Mutating a nanobody against a polymerase nucleotidyl transferase domain

The target is a polymerase nucleotidyl transferase domain-containing protein from Betaproteobacteria: MGTLDTLHSKRKEILDTAARHGARNVRVFGSVARGSDTDESDIDLLVEFEPDRSLYDLVGLQLDIESLLGRRADVVTEGSLSTYLRERVLAEAFPL

The starting nanobody, numbered sequentially like the target, is the first baseline: QVQLQESGGGLVQAGGSLRLSCAASAAVSSFSAVGWYRQAPGKERAAAAAADSDGNTAAADSVKGRFTISRDNAKNTVYLQMNSLKPEDTAVYYCAADESSVGGYDYWGQGTQVTVSS

Modelled complex:
């Protein structure tokens, strides 16, 4: 089963986990979004946090997703991306 | 304009310990969260541990029980105590802190190298 198929099969669990940390609008980007991923690729997720959330919530979400999927995950926000990277990430990212 | 500066990295044998320090130019008590990230060779930066302003902590499964994050408000310093080090812990370690919403991290350090030999 491919990485994207795995993400889709666990979609509700991923979105529920994100909601517990105050995150919404979960999108996939990076190698998985481009179709160039391998079984060893990180899972790259772009999310939006509620205004009162902190770095602690971001780390907590990343760690919970890693535990859920058994693979490394990278969770970012639009604000954490450089202006240069932001446009490229937004162009390739798609909703989970 | 907060500046973060890591120190305490170095070469250590597997099974050893290191304590990383992250000195802040402003009061660490004002941070809503602090964290340590690491970037292993050829890998992207990944979260290792974090703490909120209430003292709750989180850590990656790979370091849980071995790494402890703390802060010392009197010294304006955040610490990462790393015990039972493994070669897999070899990485550049970065301190991060957040005074605002998570939409953008306010402050990052420049990193300190930790190398664990087998």
């Amino acid at each position: 089963m491919g990485t994207l198929d795995t993400l889709h099969s666990k979609r509700k669990e991923i979105l529920d986990t994100a909601a517990r940390h105050g995150a919404r609008n979960v999108r996939v980007f990076g190698s998985v979004a481009r179709g160039s991923d391998t079984d060893e690729s990180d899972i790259d997720l772009l999310v939006e946090f509620e205004p009162d959330r902190s770095l602690y919530d971001l780390v907590g979400l990343q760690l919970d997703i890693e535990s859920l999927l058994g693979r490394r995950a990278d969770v970012v926000t639009e604000g954490s991306l450089s202006t240069y990277l932001r446009e490229r990430v937004l162009a390739e990212a798609f909703p989970l | 304009q907060v500046q973060l500066q890591e120190s305490g990295g170095g070469l250590v044998q597997a099974g050893g310990s290191l304590r990383l320090s992250c000195a802040a130019s402003a009061a660490v008590s004002s941070f809503s969260a602090v964290g340590w990230y690491r970037q292993a060779p050829g890998k992207e930066r990944a979260a290792a541990a974090a703490a909120d302003s209430d003292g709750n902590t989180a850590a990656a499964d790979s370091v849980k029980g071995r790494f402890t994050i703390s802060r010392d408000n009197a010294k304006n310093t955040v610490y990462l105590q790393m015990n039972s080090l493994k070669p897999e812990d070899t990485a550049v370690y970065y301190c991060a802190a957040d005074e605002s919403s998570v939409g953008g991290y306010d402050y990052w350090g420049q990193g300190t190298q930790v190398t664990v030999s087998s």

Every structure and binding effect described here is computed, not measured.

Is the nanobody predicted to be a worse binder after A58I? Result: No, it is predicted to bind far better. In CDR2, the binder's A58 rests against target Y56, while isoleucine also reaches target V59. The longer, branched side chain probably covers more of this hydrophobic helix face. Binder R45 and S101 also gain hydrogen bonds to the target. This mutant becomes the baseline.

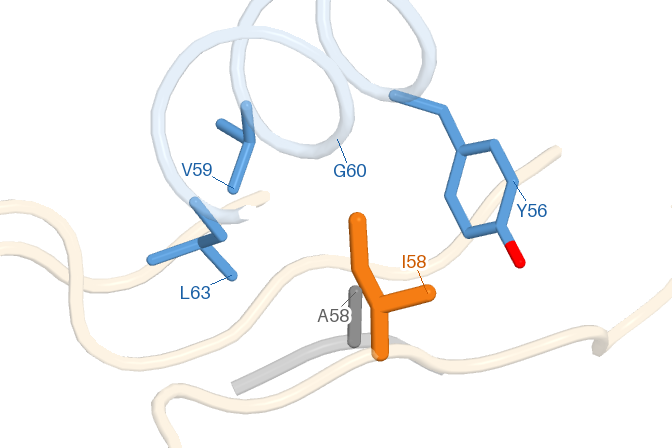
A58I beside target Y56, V59, G60 and L63, with the old side chain gray, the new one orange and target residues blue. The close-ups each come from a single predicted structure, whose polar contacts are dashed; the description keeps to bonds found in a majority of the models.

Is D52L/S100H likely to hurt the interaction with the target? Result: Yes, it likely hurts it badly. In the baseline, the binder's D52 in CDR2 lies against target Y56, and its S100 in CDR3 only grazes target R53. The mutant cannot be placed reliably on the target, so there are no new contacts to read, and neither mutation can be blamed alone. Both are dropped.

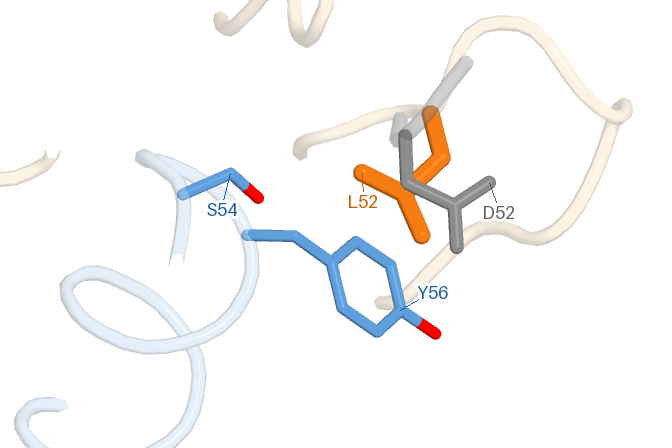
D52L with target S54 and Y56.

Does A33S loosen the binder's modelled hold on the target? Result: Yes, the modelled hold is much reduced. The binder's A33, in CDR1, sits against target L55 and Y56. Serine keeps both contacts and adds hydrogen bonds to their backbone, yet the mutant is rejected. The spot may be too tight for an added hydroxyl, and a new hydrogen bond need not repay the cost of burying a polar group.

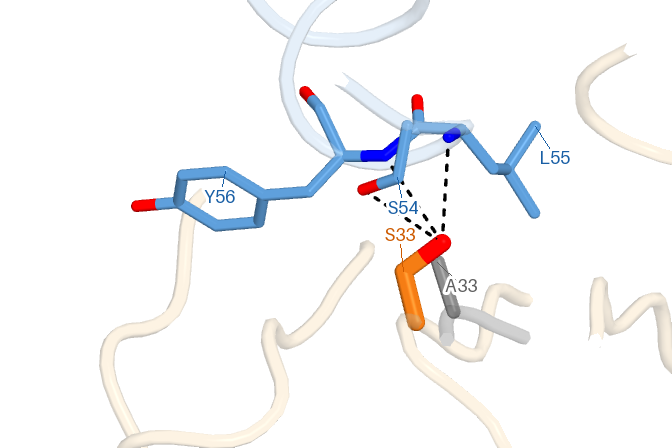
A33S with target S54, L55 and Y56.

Does A50I reduce the predicted affinity? Result: Yes, predicted affinity decreases. The binder's A50, in CDR2, touches target Y56 and V59, and isoleucine adds target L55. However, binder Y37 loses target V59, and binder S101 loses its hydrogen bond to the backbone of target P51. The extra bulk seems to displace neighbouring contacts, so alanine stays.

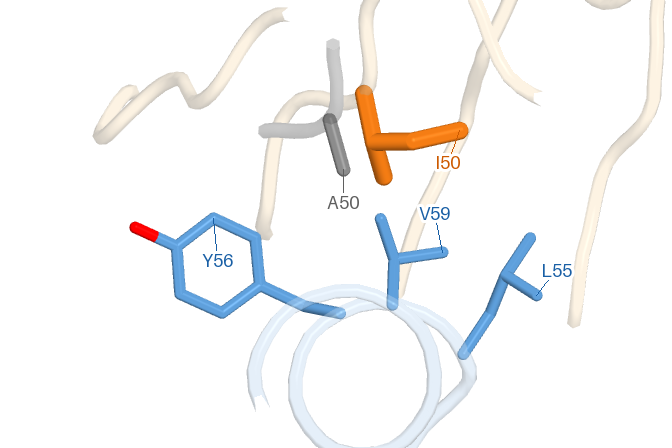
A50I with target L55, Y56 and V59.

Is the nanobody expected to bind worse after Y105W? Result: Yes, it is expected to bind worse. The binder's Y105, in CDR3, leans on target L55 and L58, whereas tryptophan meets L55 and V59. Binder framework residues Y37 and A47 both lose target V59, and binder D98 loses its hydrogen bond to the target L55 backbone. The larger ring may be crowding them out. The baseline stands.

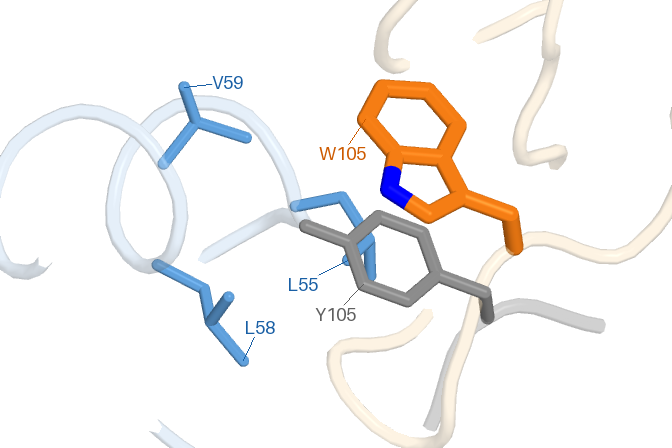
Y105W with target L55, L58 and V59.

Would A33V/A51F be likely to harm the interaction? Result: Yes, it likely does great harm. The binder's A33 already presses on target L55 and Y56, while its A51, in CDR2, hardly meets target Y56. With both enlarged, no dependable bound arrangement emerges. Crowding at position 33 would fit the serine result, but the phenylalanine could also be responsible. Neither is kept.

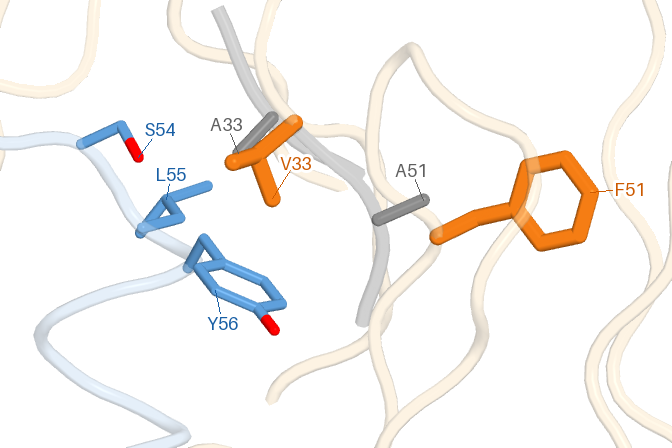
A33V/A51F with target S54, L55 and Y56.

Does A33G/G103N weaken the modelled hold? Result: No, the modelled hold becomes firmer. Glycine at binder position 33 gives up alanine's close contacts and only skims target S54, L55 and Y56. In CDR3, the binder's G103 has no steady partner, but asparagine lies against target F49, hydrogen bonds to its backbone and makes a backbone-to-backbone bond with target G79. Relief of crowding and a new polar anchor are both plausible, and this mutant cannot separate them. It becomes the baseline.

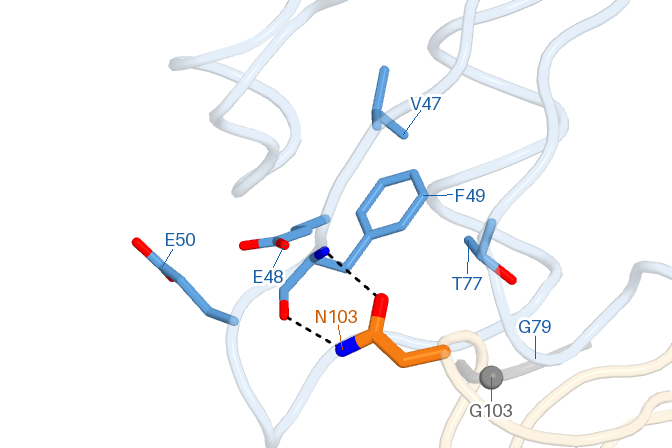
G103N with target V47, E48, F49, E50, T77 and G79.

Does D98W/N103F lower the computed affinity? Result: Yes, computed affinity falls sharply. The binder's D98, in CDR3, contacts target S54 and L55 and hydrogen bonds to the L55 backbone, while its N103 bonds to the backbone of target F49. The mutant has no trustworthy placement on the target. Replacing two compact polar groups with large rings probably costs both bonds and room, though either mutation might suffice. Both are discarded.

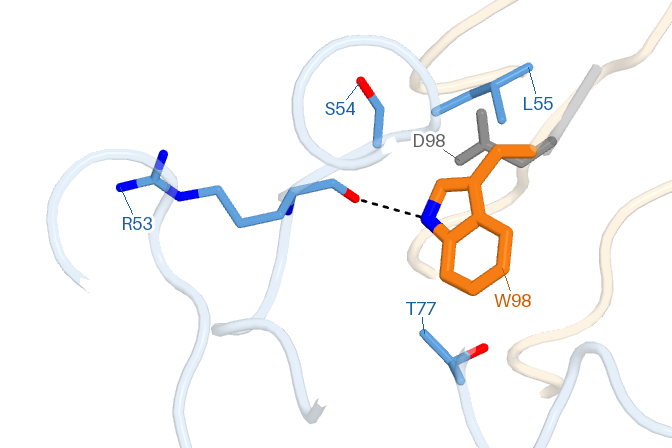
D98W with target R53, S54, L55 and T77.

Is the nanobody predicted to bind worse with S101G? Result: No, it is predicted to bind about the same. Serine and glycine alike only brush target R53 from this CDR3 position, so the hydroxyl seems dispensable. Binder V102 gains a backbone bond with target R53, while binder D98 loses some contact with target L55. The baseline keeps its serine.

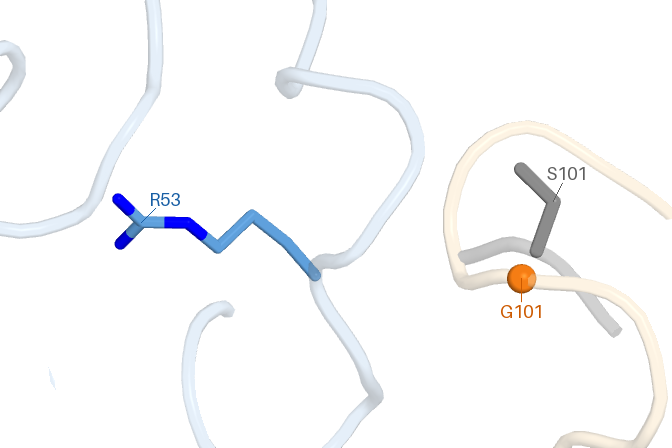
S101G with target R53.

Is D98N/G104H likely to hurt the interaction? Result: No, the interaction probably stays about the same. Asparagine at binder position 98 no longer nestles against target L55 but keeps the hydrogen bond to its backbone, suggesting that the negative charge is not essential. Histidine at binder position 104, like glycine, makes only glancing contact near target G79 and S80. Neither mutation is carried forward.

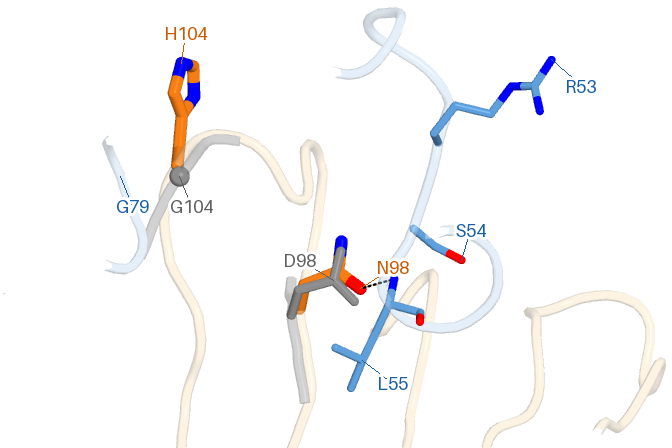
D98N/G104H with target R53, S54, L55 and G79.

Does S32D reduce the modelled hold? Result: No, the modelled hold is essentially unaffected. This CDR1 position scarcely reaches target S54 with either side chain, so the added charge presumably stays in water with no partner. The baseline is unchanged.

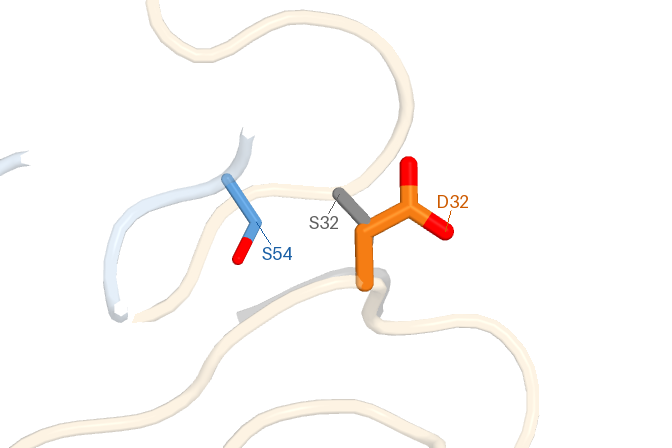
S32D with target S54.

Does I58Y/G104L reduce the expected affinity? Result: Yes, expected affinity decreases. In this baseline, the binder's I58 covers target Y56, V59 and L63. Tyrosine keeps Y56 but trades the two aliphatic partners for target H21 and G60. Leucine at binder position 104 just skirts target G79, and binder V102 loses contact with target R53. A poorer hydrophobic fit at 58 is a reasonable explanation, but the leucine may share the blame. Both are set aside.

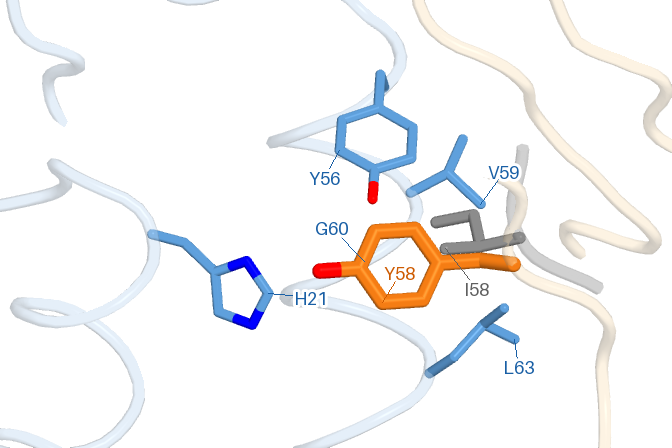
I58Y with target H21, Y56, V59, G60 and L63.

Is the nanobody predicted to be a worse binder after D106I? Result: No, it is predicted to bind better. The binder's D106, late in CDR3, only grazes target S80, whereas isoleucine settles against it. Binder V102 also gains contact with target L55 and a backbone bond with target R53. Swapping a charge for a nonpolar side chain may help the whole loop lie closer. This mutant becomes the baseline.

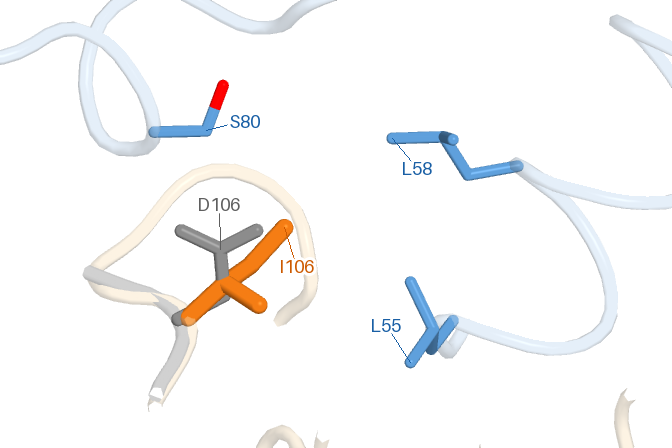
D106I with target L55, L58 and S80.

Would Y105L be likely to hurt the interaction? Result: No, it probably stays much the same. In this baseline the binder's Y105 has left the target's leucines and only skims target G79, as leucine does too. That may be why this swap is tolerated when tryptophan, in an earlier arrangement, is not. Tyrosine is retained.

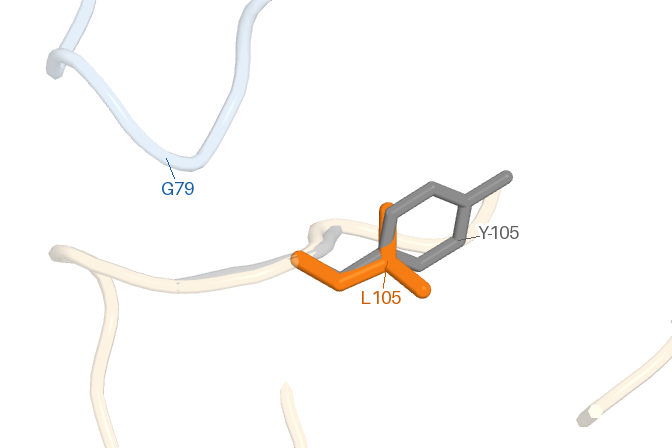
Y105L with target G79.

Does G33A loosen the modelled hold? Result: Yes, the modelled hold is reduced. The restored methyl group again presses on target L55 and Y56, and binder I58 shifts from target L63 to V59. Made alone, this reversal shows that glycine itself contributes, probably by leaving room for the start of the target helix. Glycine stays.

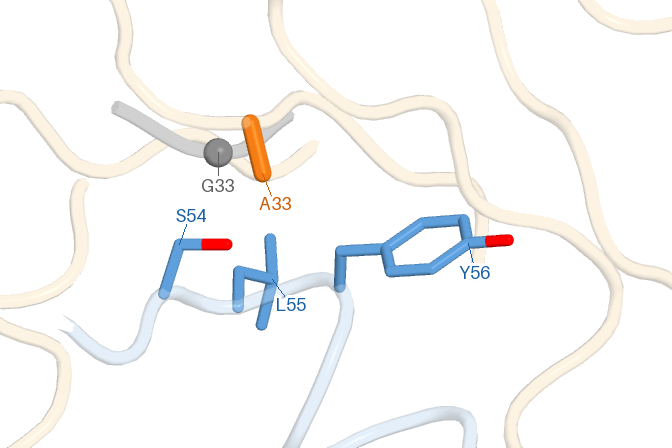
G33A with target S54, L55 and Y56.

Does A51K/N103V reduce the predicted affinity? Result: Yes, predicted affinity drops. Lysine at binder position 51 remains as marginal to target Y56 as alanine. Valine at binder position 103 touches target F49, R53 and S54 and forms a backbone bond with R53, but loses the bonds to F49 and G79. Binder V102 also leaves target L55 and L58. The contacts point toward the valine, although the lysine is not tested alone. Neither is kept.

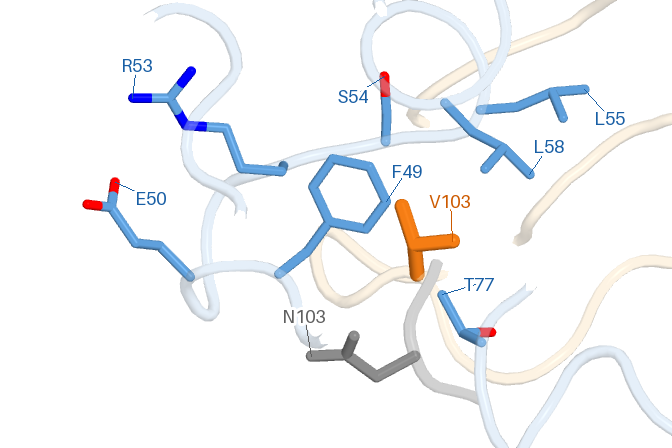
N103V with target F49, E50, R53, S54, L55, L58 and T77.

Is the nanobody expected to bind worse after N56Y/S100L? Result: No, it is expected to bind about the same. Binder position 56, in CDR2, rests on the target's Y56 as either asparagine or tyrosine, and binder position 100 stays at the fringe of target P51. Neither larger side chain finds a new partner, and the baseline stands.

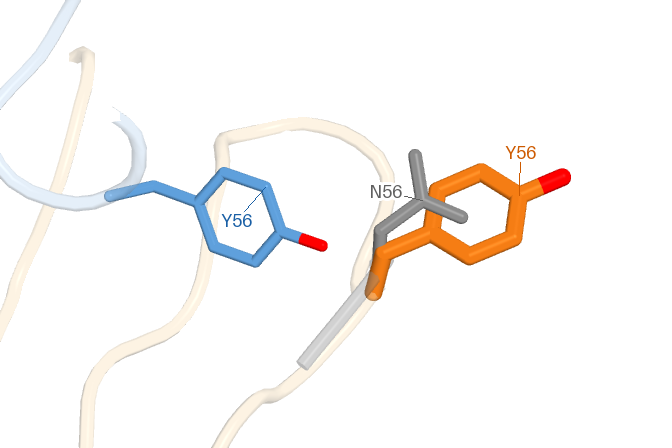
Binder mutation N56Y with the target's Y56.

Is N103H likely to hurt the interaction? Result: Yes, it likely hurts it. Histidine keeps the hydrogen bond to the target F49 backbone, adds one to E50 and touches F49, E50 and P51. But the backbone bond with target G79 goes, and binder V102 loses its contact with target L55 and its bond to T77. The ring seems to draw CDR3 toward one target loop at the expense of its other contacts. Asparagine stays.

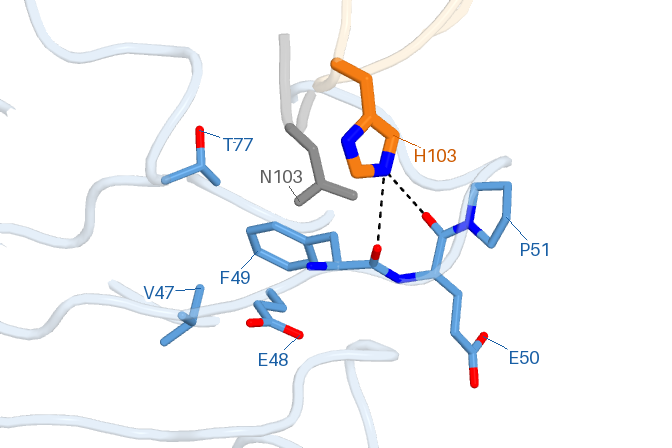
N103H with target V47, E48, F49, E50, P51 and T77.

The best design carries A33G/A58I/G103N/D106I and is predicted to bind far better than the starting nanobody, with a confidently modelled interface: QVQLQESGGGLVQAGGSLRLSCAASAAVSSFSGVGWYRQAPGKERAAAAAADSDGNTIAADSVKGRFTISRDNAKNTVYLQMNSLKPEDTAVYYCAADESSVNGYIYWGQGTQVTVSS

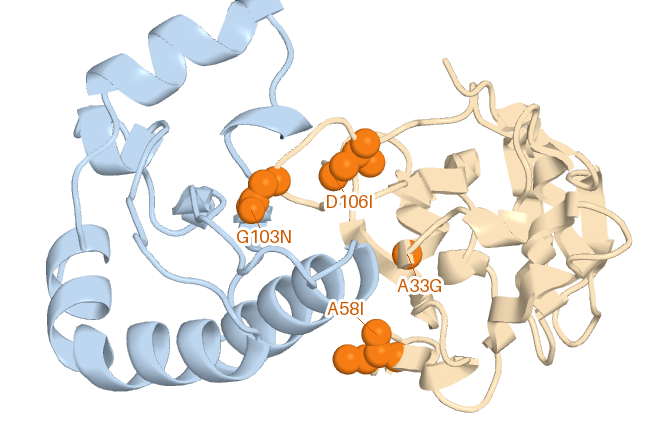
The final complex, with the target pale blue, the binder pale orange and side chains that differ from the start as orange spheres.

The predictions favor a binder that covers the target's hydrophobic helix face at L55, Y56, V59 and L63 without crowding it. That means isoleucine at binder position 58, alanine at 50 and glycine at 33, with binder Y37 and A47 left against target V59 and binder D52 against target Y56.

In CDR3, they favor a compact polar side chain at 98 bonding to the target L55 backbone, V102 lying across target F49, L55 and L58, asparagine at 103 linking target F49 and G79, and isoleucine at 106 against target S80. The changes tried at binder positions 32, 56, 100 and 101 offer no gain. The predictions disfavor a side chain at 33, extra bulk at 50, tryptophan at 105 and histidine at 103, and large aromatic residues at 58 or 98 are suspect, though tried only in pairs. An added contact appears to help only when the contacts around it survive.